Client: My target is a Clp protease N-terminal domain-containing protein from Actinomycetospora: MTAHGLRVPFWPGIATAREIAAAGGDRSVGTQHVLQALLRHGDTDAATILRTAGADEASVVAALAGIAGTGCRTGAVPTERIPVSPRVLALIRTAGHPSAAHGKVSDLEVLRALLRDDEPSLARLVLSALGAERHLLHALPTDRVDDGGGDLVGA

My starting minibinder is: MTLEELREKVEEILDKYDVEKEAELVYEDIMDLYEDNYDELIELTEKEEGVEFSEEDLENYEVNSIIMELINDMVYDVGGEKTRQERIWIN

Structure prediction before any mutation:
């Protein structure tokens, strides 16, 4: 049991992101793999928003190749041992609701959290290179001044 | 392994490099540290988190990620602001 409350449903896309990282020979799951996983879930609102902004999976992969240039082709580390990067872990925790209420993280919450970093991640660099960031920030709710009428999550 | 031993390993990594210019090499050595000491880091993490991981937990990405977070916290504790995760972990 982890002390951080990321038990279930954590974000189901992590499995896809780990598979993407492993296939690329990467030693950790980064924000770029999170971005690709969101797009791999092609029938979701998050994927639709990304594609509308110009960030479809093929464009993301091409832009990533231009920015990162080289894949790390290390040996076969078992997929189950590949950690998420500290940035991805922080992102998922930021996206998550307190576990007592829901315990679920949606693709939209992950996408929103990915856009909230103060310093660019690799995923943010890809989205910037595609000219997608301005559209995404406009399309996604970044603040909810619910003012606590309620009874909803108080945060 | 103890937290002091982890600290010493992290110090050795950070002493080898100009972190701001060679962050990729720091990253590679951190991943070596993680991969080479995996079982010891599990035990250390259990102590630090006050939990015992089951075999099912160890197959979960969350455990591996908490182990990496422990390492990253040590890196920040040793190296300070120049080793912030946004600098070492562009991904």
């Amino acid at each position: 049991m982890t002390a951080h409350g990321l038990r279930v449903p954590f974000w189901p896309g992590i499995a896809t992101a780990r598979e993407i990282a492993a296939a690329g020979g990467d030693r950790s799951v980064g924000t770029q793999h999170v971005l690709q996983a969101l797009l791999r879930h092609g029938d979701t609102d998050a994927a639709t928003i990304l594609r509308t902004a110009g960030a479809d999976e093929a464009s993301v992969v091409a832009a990533l190749a231009g920015i990162a240039g080289t894949g790390c082709r290390t040996g076969a580390v078992p997929t189950e041992r590949i950690p998420v990067s500290p940035r991805v872990l922080a992102l998922i925790r930021t996206a998550g609701h307190p576990s007592a209420a829901h315990g679920k993280v949606s693709d939209l919450e992950v996408l929103r959290a990915l856009l909230r970093d103060d310093e660019p991640s690799l995923a943010r660099l890809v989205l910037s290179a595609l000219g997608a960031e301005r559209h995404l920030l406009h399309a996604l709710p970044t603040d909810r001044v619910d003012d606590g009428g309620g009874d909803l999550v108080g945060a | 392994m103890t937290l002091e031993e982890l600290r010493e390993k992290v110090e050795e990594i950070l002493d080898k490099y100009d972190v701001e210019k060679e962050a990729e090499l720091v990253y590679e050595d951190i991943m070596d540290l993680y991969e080479d000491n995996y079982d010891e880091l599990i035990e250390l993490t259990e102590k630090e988190e006050g939990v015992e991981f089951s075999e099912e937990d160890l197959e979960n990405y969350e455990v591996n990620s908490i182990i990496m977070e422990l390492i990253n916290d040590m890196v920040y504790d040793v190296g300070g602001e120049k080793t912030r995760q946004e600098r070492i972990w562009i991904n």

How does it sit?

Consultant: All structures and outcomes here are computed, not measured in a laboratory. Binder helix 2 surrounds target Arg27 with acidic side chains, helix 4 lies across target Pro83 to Leu89, and the C-terminal end meets target Pro86, Arg87 and Leu122. Each mutant is compared with the incumbent, the best design so far.

Client: Does binding get better or worse with Tyr27→Glu, Glu28→Tyr, Asp57→Glu and Glu86→Gln?

Consultant: Most likely neither, so the incumbent stays. Position 27 loses its hydrogen bond to target Ser28, 28 its salt bridge to target Arg27, and 57 its bond to target Met1. Gln86 removes a negative charge near target Glu119, which may compensate.

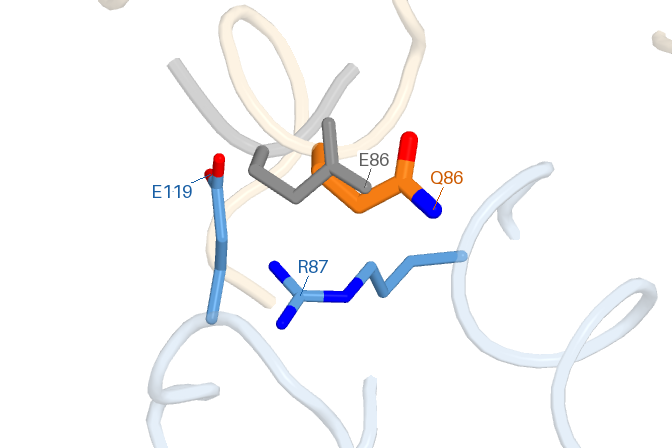
Glu86→Gln beside target Arg87 and Glu119, with the old side chain gray, the new orange and target residues blue. Here and below, any dashes link polar atoms that lie close in one sampled model; the discussion ignores those that don't recur across predictions.

Client: Does Glu59→Ala with Glu62→Asp bind more tightly or more loosely?

Consultant: About as well, by prediction, and neither is adopted. Both helical glutamates only graze the target, so shortening them probably costs little.

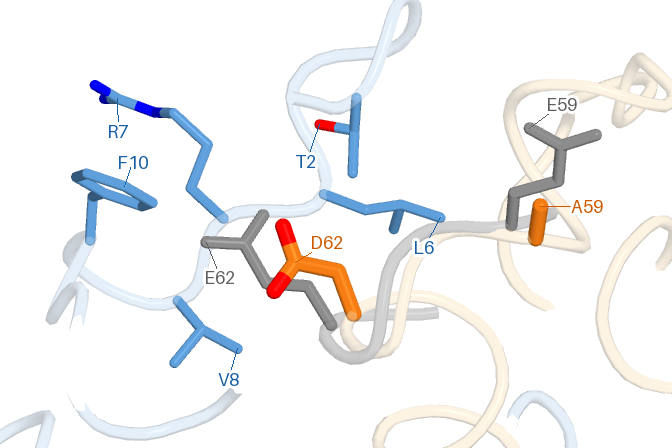
Glu62→Asp and Glu59→Ala with target Leu6, Arg7 and Val8.

Client: Should Glu28→Lys with Met31→Phe be avoided?

Consultant: Yes, predicted binding drops. Phe31 keeps methionine's partners, but Lys28 gives up the salt bridge and backbone hydrogen bond to target Arg27. Positive charge beside arginine is a plausible cause, though the bulkier ring could contribute.

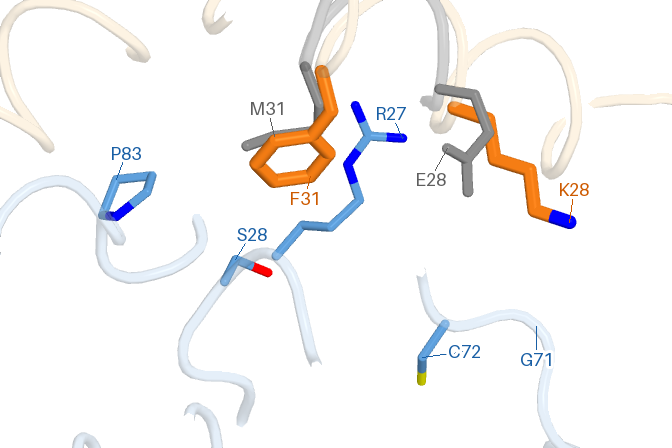
Met31→Phe and Glu28→Lys near target Arg27, Ser28 and Pro83.

Client: If I skip Phe53→Tyr, Tyr61→Ala, Ile66→Ala and Met68→Lys, am I missing a better binder?

Consultant: No, expected binding declines sharply, and no reliable arrangement emerges. In the incumbent, Tyr61 rests against target Ile14, Arg18 and Val84, and Met68 against target Pro83 and Pro86. Removing the ring and adding charge may spoil these largely nonpolar contacts.

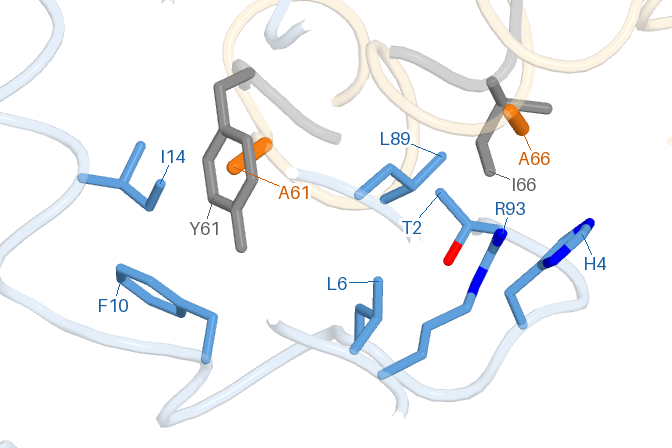
Tyr61→Ala and Ile66→Ala laid onto the earlier pose, with target Phe10, Ile14 and Leu89.

Client: Better or worse with Asp57→Glu, Ser65→Val, Ile66→Glu and Trp89→Phe?

Consultant: Better, most likely, and this becomes the incumbent. Glu66 settles against target Leu6, where isoleucine had little contact. Val65 keeps target Leu89 but loses serine's hydrogen bond, and Glu57 loses its bond to target Met1. The smaller Phe89 retains target Pro86, while binder Ile90 and Asn91 gain backbone bonds to target Arg87 and Thr31. The tail may seat better, but no mutation alone earns the credit.

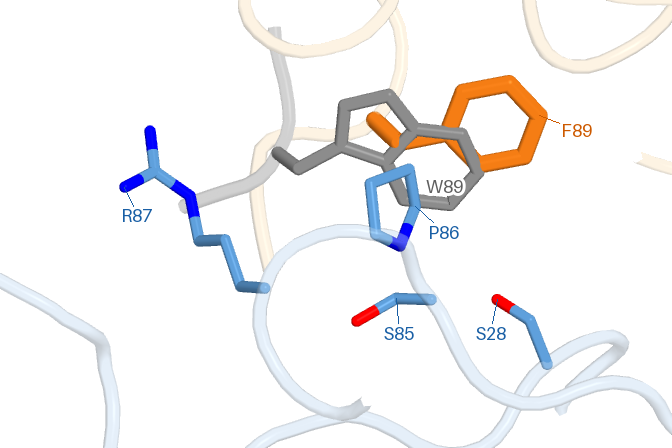
Trp89→Phe beside target Ser85, Pro86 and Arg87.

Client: Tighter or looser with Tyr38→Thr and Ser54→Ile?

Consultant: Much looser, the prediction says. Tyr38 lies against target Arg81, which threonine scarcely reaches, while loop position 54 has no lasting contact either way. I suspect the lost ring, since aromatic faces suit arginine.

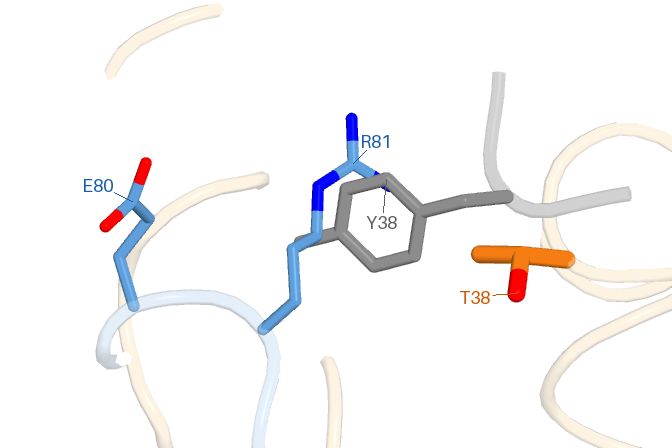
Tyr38→Thr near target Glu80 and Arg81.

Client: Should I steer clear of Tyr34→Phe with Glu66→Met?

Consultant: Yes, modelled binding falls. Phe34 still touches target Pro83 but lacks the hydroxyl that bonds to the backbone of target Arg81. Met66 leaves target Leu6. Either loss could matter.

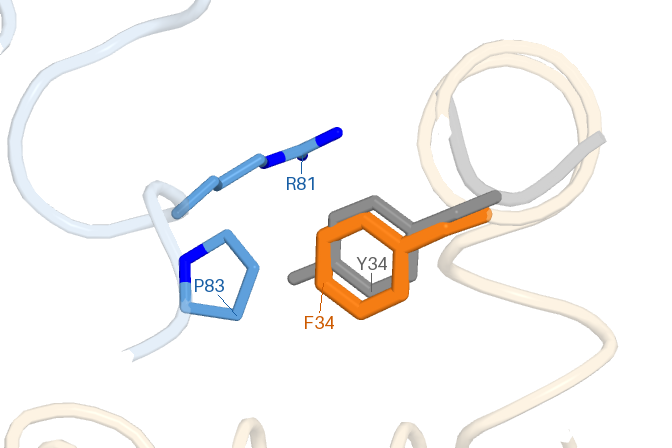
Tyr34→Phe beside target Arg81 and Pro83.

Client: Would dropping Glu66→Gln with Ile90→Asp cost me a better binder?

Consultant: No, predicted binding declines. Gln66 loses contact with target Leu6. Asp90 keeps the backbone bond to target Arg87, though it replaces a hydrophobic side chain with a charged one.

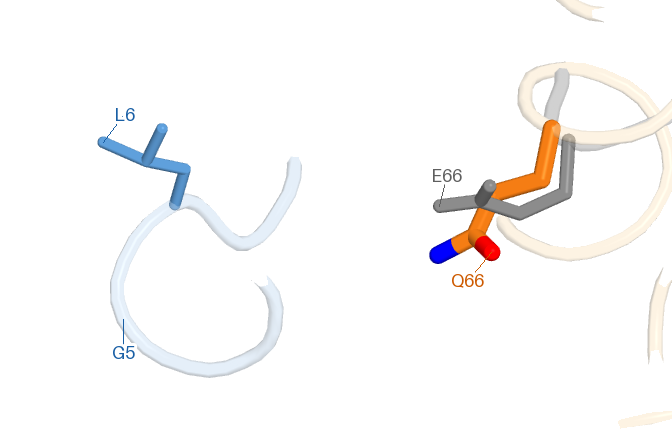
Glu66→Gln near target Gly5 and Leu6.

Client: Which way does binding go with Glu62→Met and Arg87→Tyr?

Consultant: Up, most likely, giving a new incumbent. Met62 extends its helix 4 contact from target Val8 to Phe10, and Tyr87 reaches target Pro86, where arginine had no steady partner. Both plausibly suit these nonpolar surfaces. The binder also shifts, bringing its Tyr27 onto target Pro86.

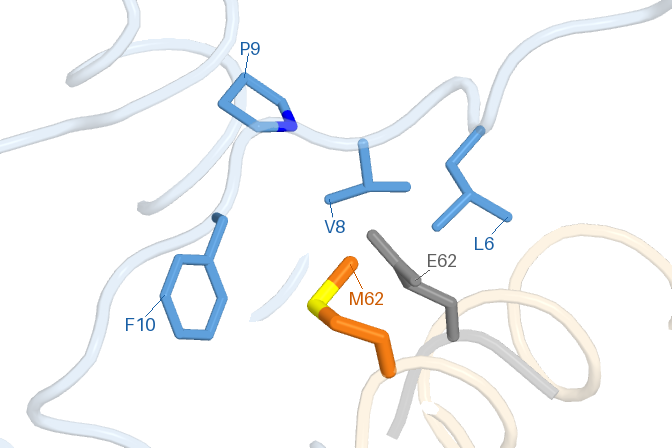
Glu62→Met beside target Val8 and Phe10.

Client: Is the grip tighter or looser with Phe89→Tyr and Ile90→Val?

Consultant: Far looser, as modelled. Tyr89 keeps target Arg87 and Glu119 as neighbours. Val90 loses isoleucine's packing against target Pro86 and its backbone bonds to target Ser85 and Arg87, suggesting that small side-chain changes can unseat the tail.

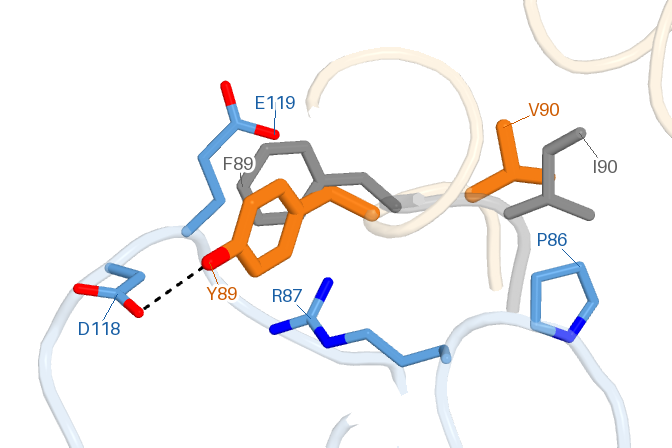
Phe89→Tyr and Ile90→Val near target Pro86, Arg87 and Glu119.

Client: Is Glu66→Lys with Glu69→Leu one to avoid?

Consultant: Yes, expected binding drops. Lys66 loses the hydrogen bond that glutamate now makes to the backbone of target Val8. Leu69 preserves the packing but cannot form the salt bridge to target Arg93. This face of helix 4 seems to favor acids.

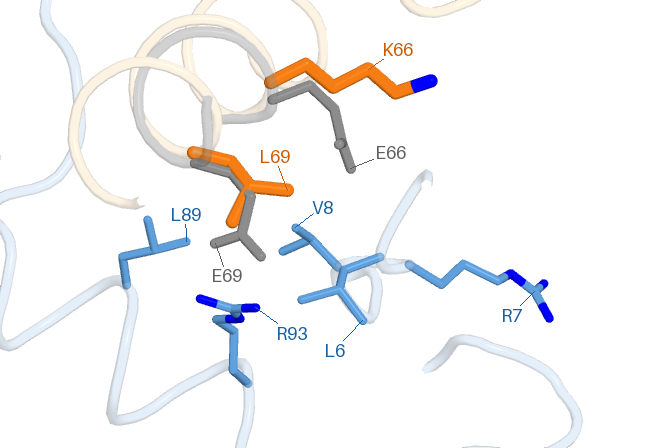
Glu69→Leu and Glu66→Lys with target Val8, Leu89 and Arg93.

Client: Would I miss anything by leaving out Tyr87→His with Phe89→Trp?

Consultant: No, computed binding weakens. His87 lets go of target Pro86, while Trp89 moves onto target Ser85 and Pro86, no longer touching target Glu119. The binder shifts and its Tyr27 also leaves that proline, so the larger ring may be displacing useful contacts.

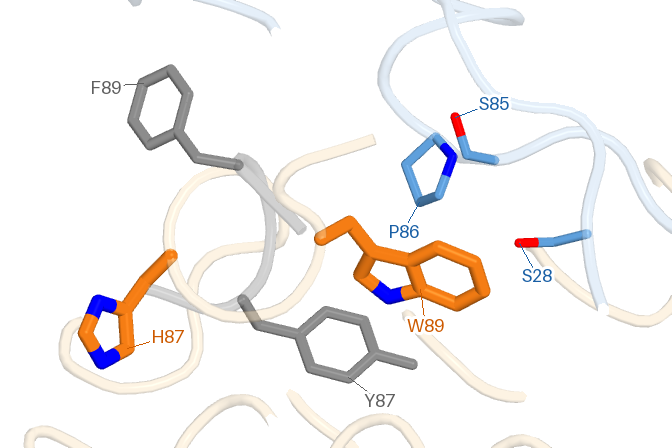
Phe89→Trp and Tyr87→His near target Ser85 and Pro86, with the old binder laid onto the new pose.

Client: Better or worse with Asp39→Glu and Asn64→Leu?

Consultant: Much worse, most likely. Glu39 preserves the salt bridge to target Arg81. Leucine, however, cannot reproduce Asn64's hydrogen bonds to the backbone of target Glu80 and Ile82, and the binder moves. That suggests the amide helps position helix 4.

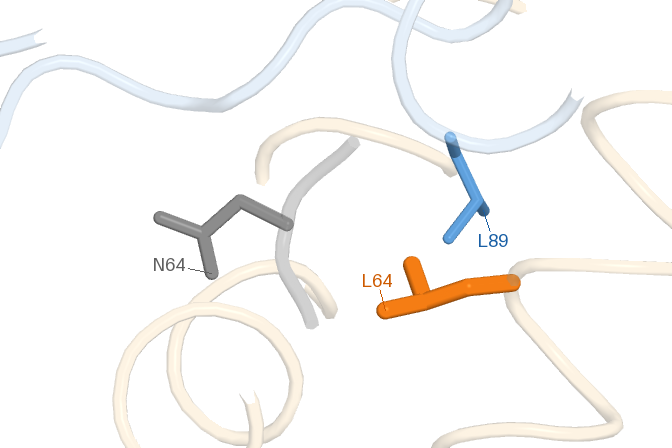
Asn64→Leu near target Leu89, with the old binder laid onto the new pose.

Client: More tightly or more loosely with Glu49→Phe and Glu66→Met?

Consultant: Far more loosely, by prediction, with no dependable placement. In the incumbent, Glu49 only brushes target Thr2, His4 and Arg7, while Glu66 bonds to the backbone of target Val8. Methionine cannot make that bond, but these contacts don't fully explain so large a fall.

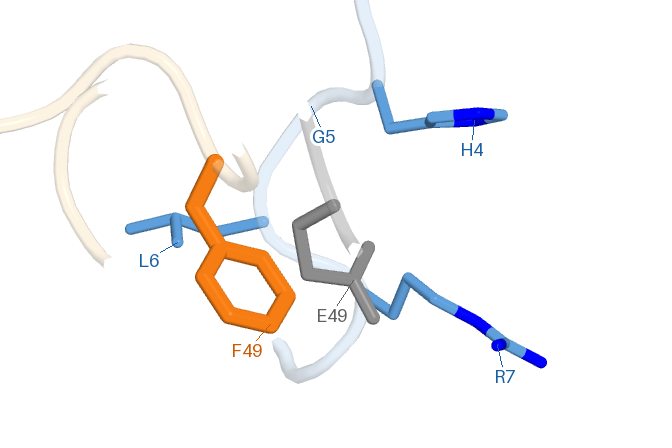
Glu49→Phe laid onto the earlier pose, near target His4, Leu6 and Arg7.

Client: Should Tyr27→Phe with Glu57→Asp be avoided?

Consultant: No, it boosts predicted binding and becomes the incumbent. Phe27 gives up the hydrogen bond to target Ser28 but packs against target Ser28, Ser85 and Pro86, so the ring may matter more than the hydroxyl. Asp57, the starting residue restored, bonds to target His4, where glutamate had no steady partner.

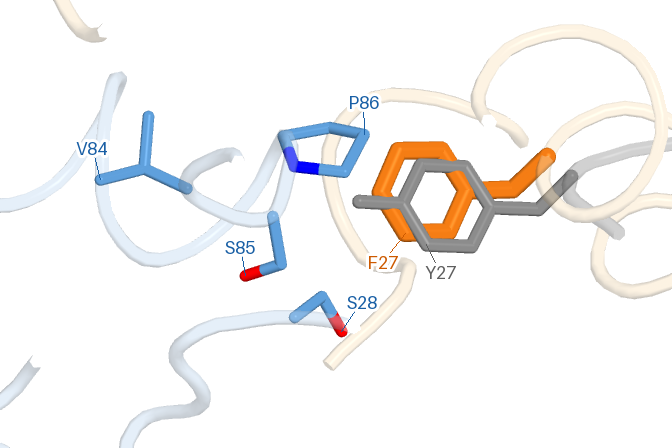
Tyr27→Phe beside target Ser28, Ser85 and Pro86.

Client: Which design is best overall?

Consultant: That one, with a confidently modelled interface and far better predicted binding than the start. It carries Tyr27→Phe, Glu62→Met, Ser65→Val, Ile66→Glu, Arg87→Tyr and Trp89→Phe: MTLEELREKVEEILDKYDVEKEAELVFEDIMDLYEDNYDELIELTEKEEGVEFSEEDLENYMVNVEIMELINDMVYDVGGEKTRQEYIFIN

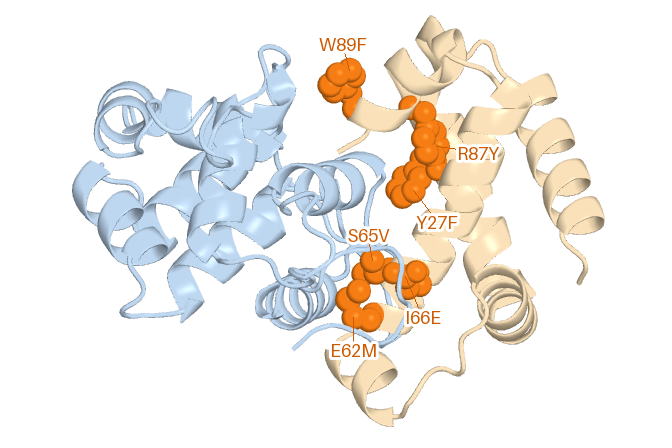
The final complex, target pale blue and binder pale orange, with side chains that differ from the start as orange spheres.

Client: So what does this target want?

Consultant: The predictions favor acids facing its arginines: binder Glu28, Asp32 and Glu35 at target Arg27, Asp39 at target Arg81, and Glu69 and Asp73 at target Arg7, with Glu69 also reaching target Arg93. They favor hydrogen bonds to the target backbone from binder Tyr34, Asn64 and Glu66.

Nonpolar surfaces suit binder Met62 and Val65 at target Val8, Tyr61 at target Ile14, Met68 at target Pro83, and Phe27 and Tyr87 at target Pro86. Binder Tyr38 covers target Arg81, while Phe89 and Ile90 seat the tail along target Arg87.

They argue against lysine at binder positions 28, 66 and 68, shrinking the rings at 38 or 61, and replacing Asn64, Glu66, Phe89 or Ile90. Every mutant combines changes, so each single-position preference remains an inference.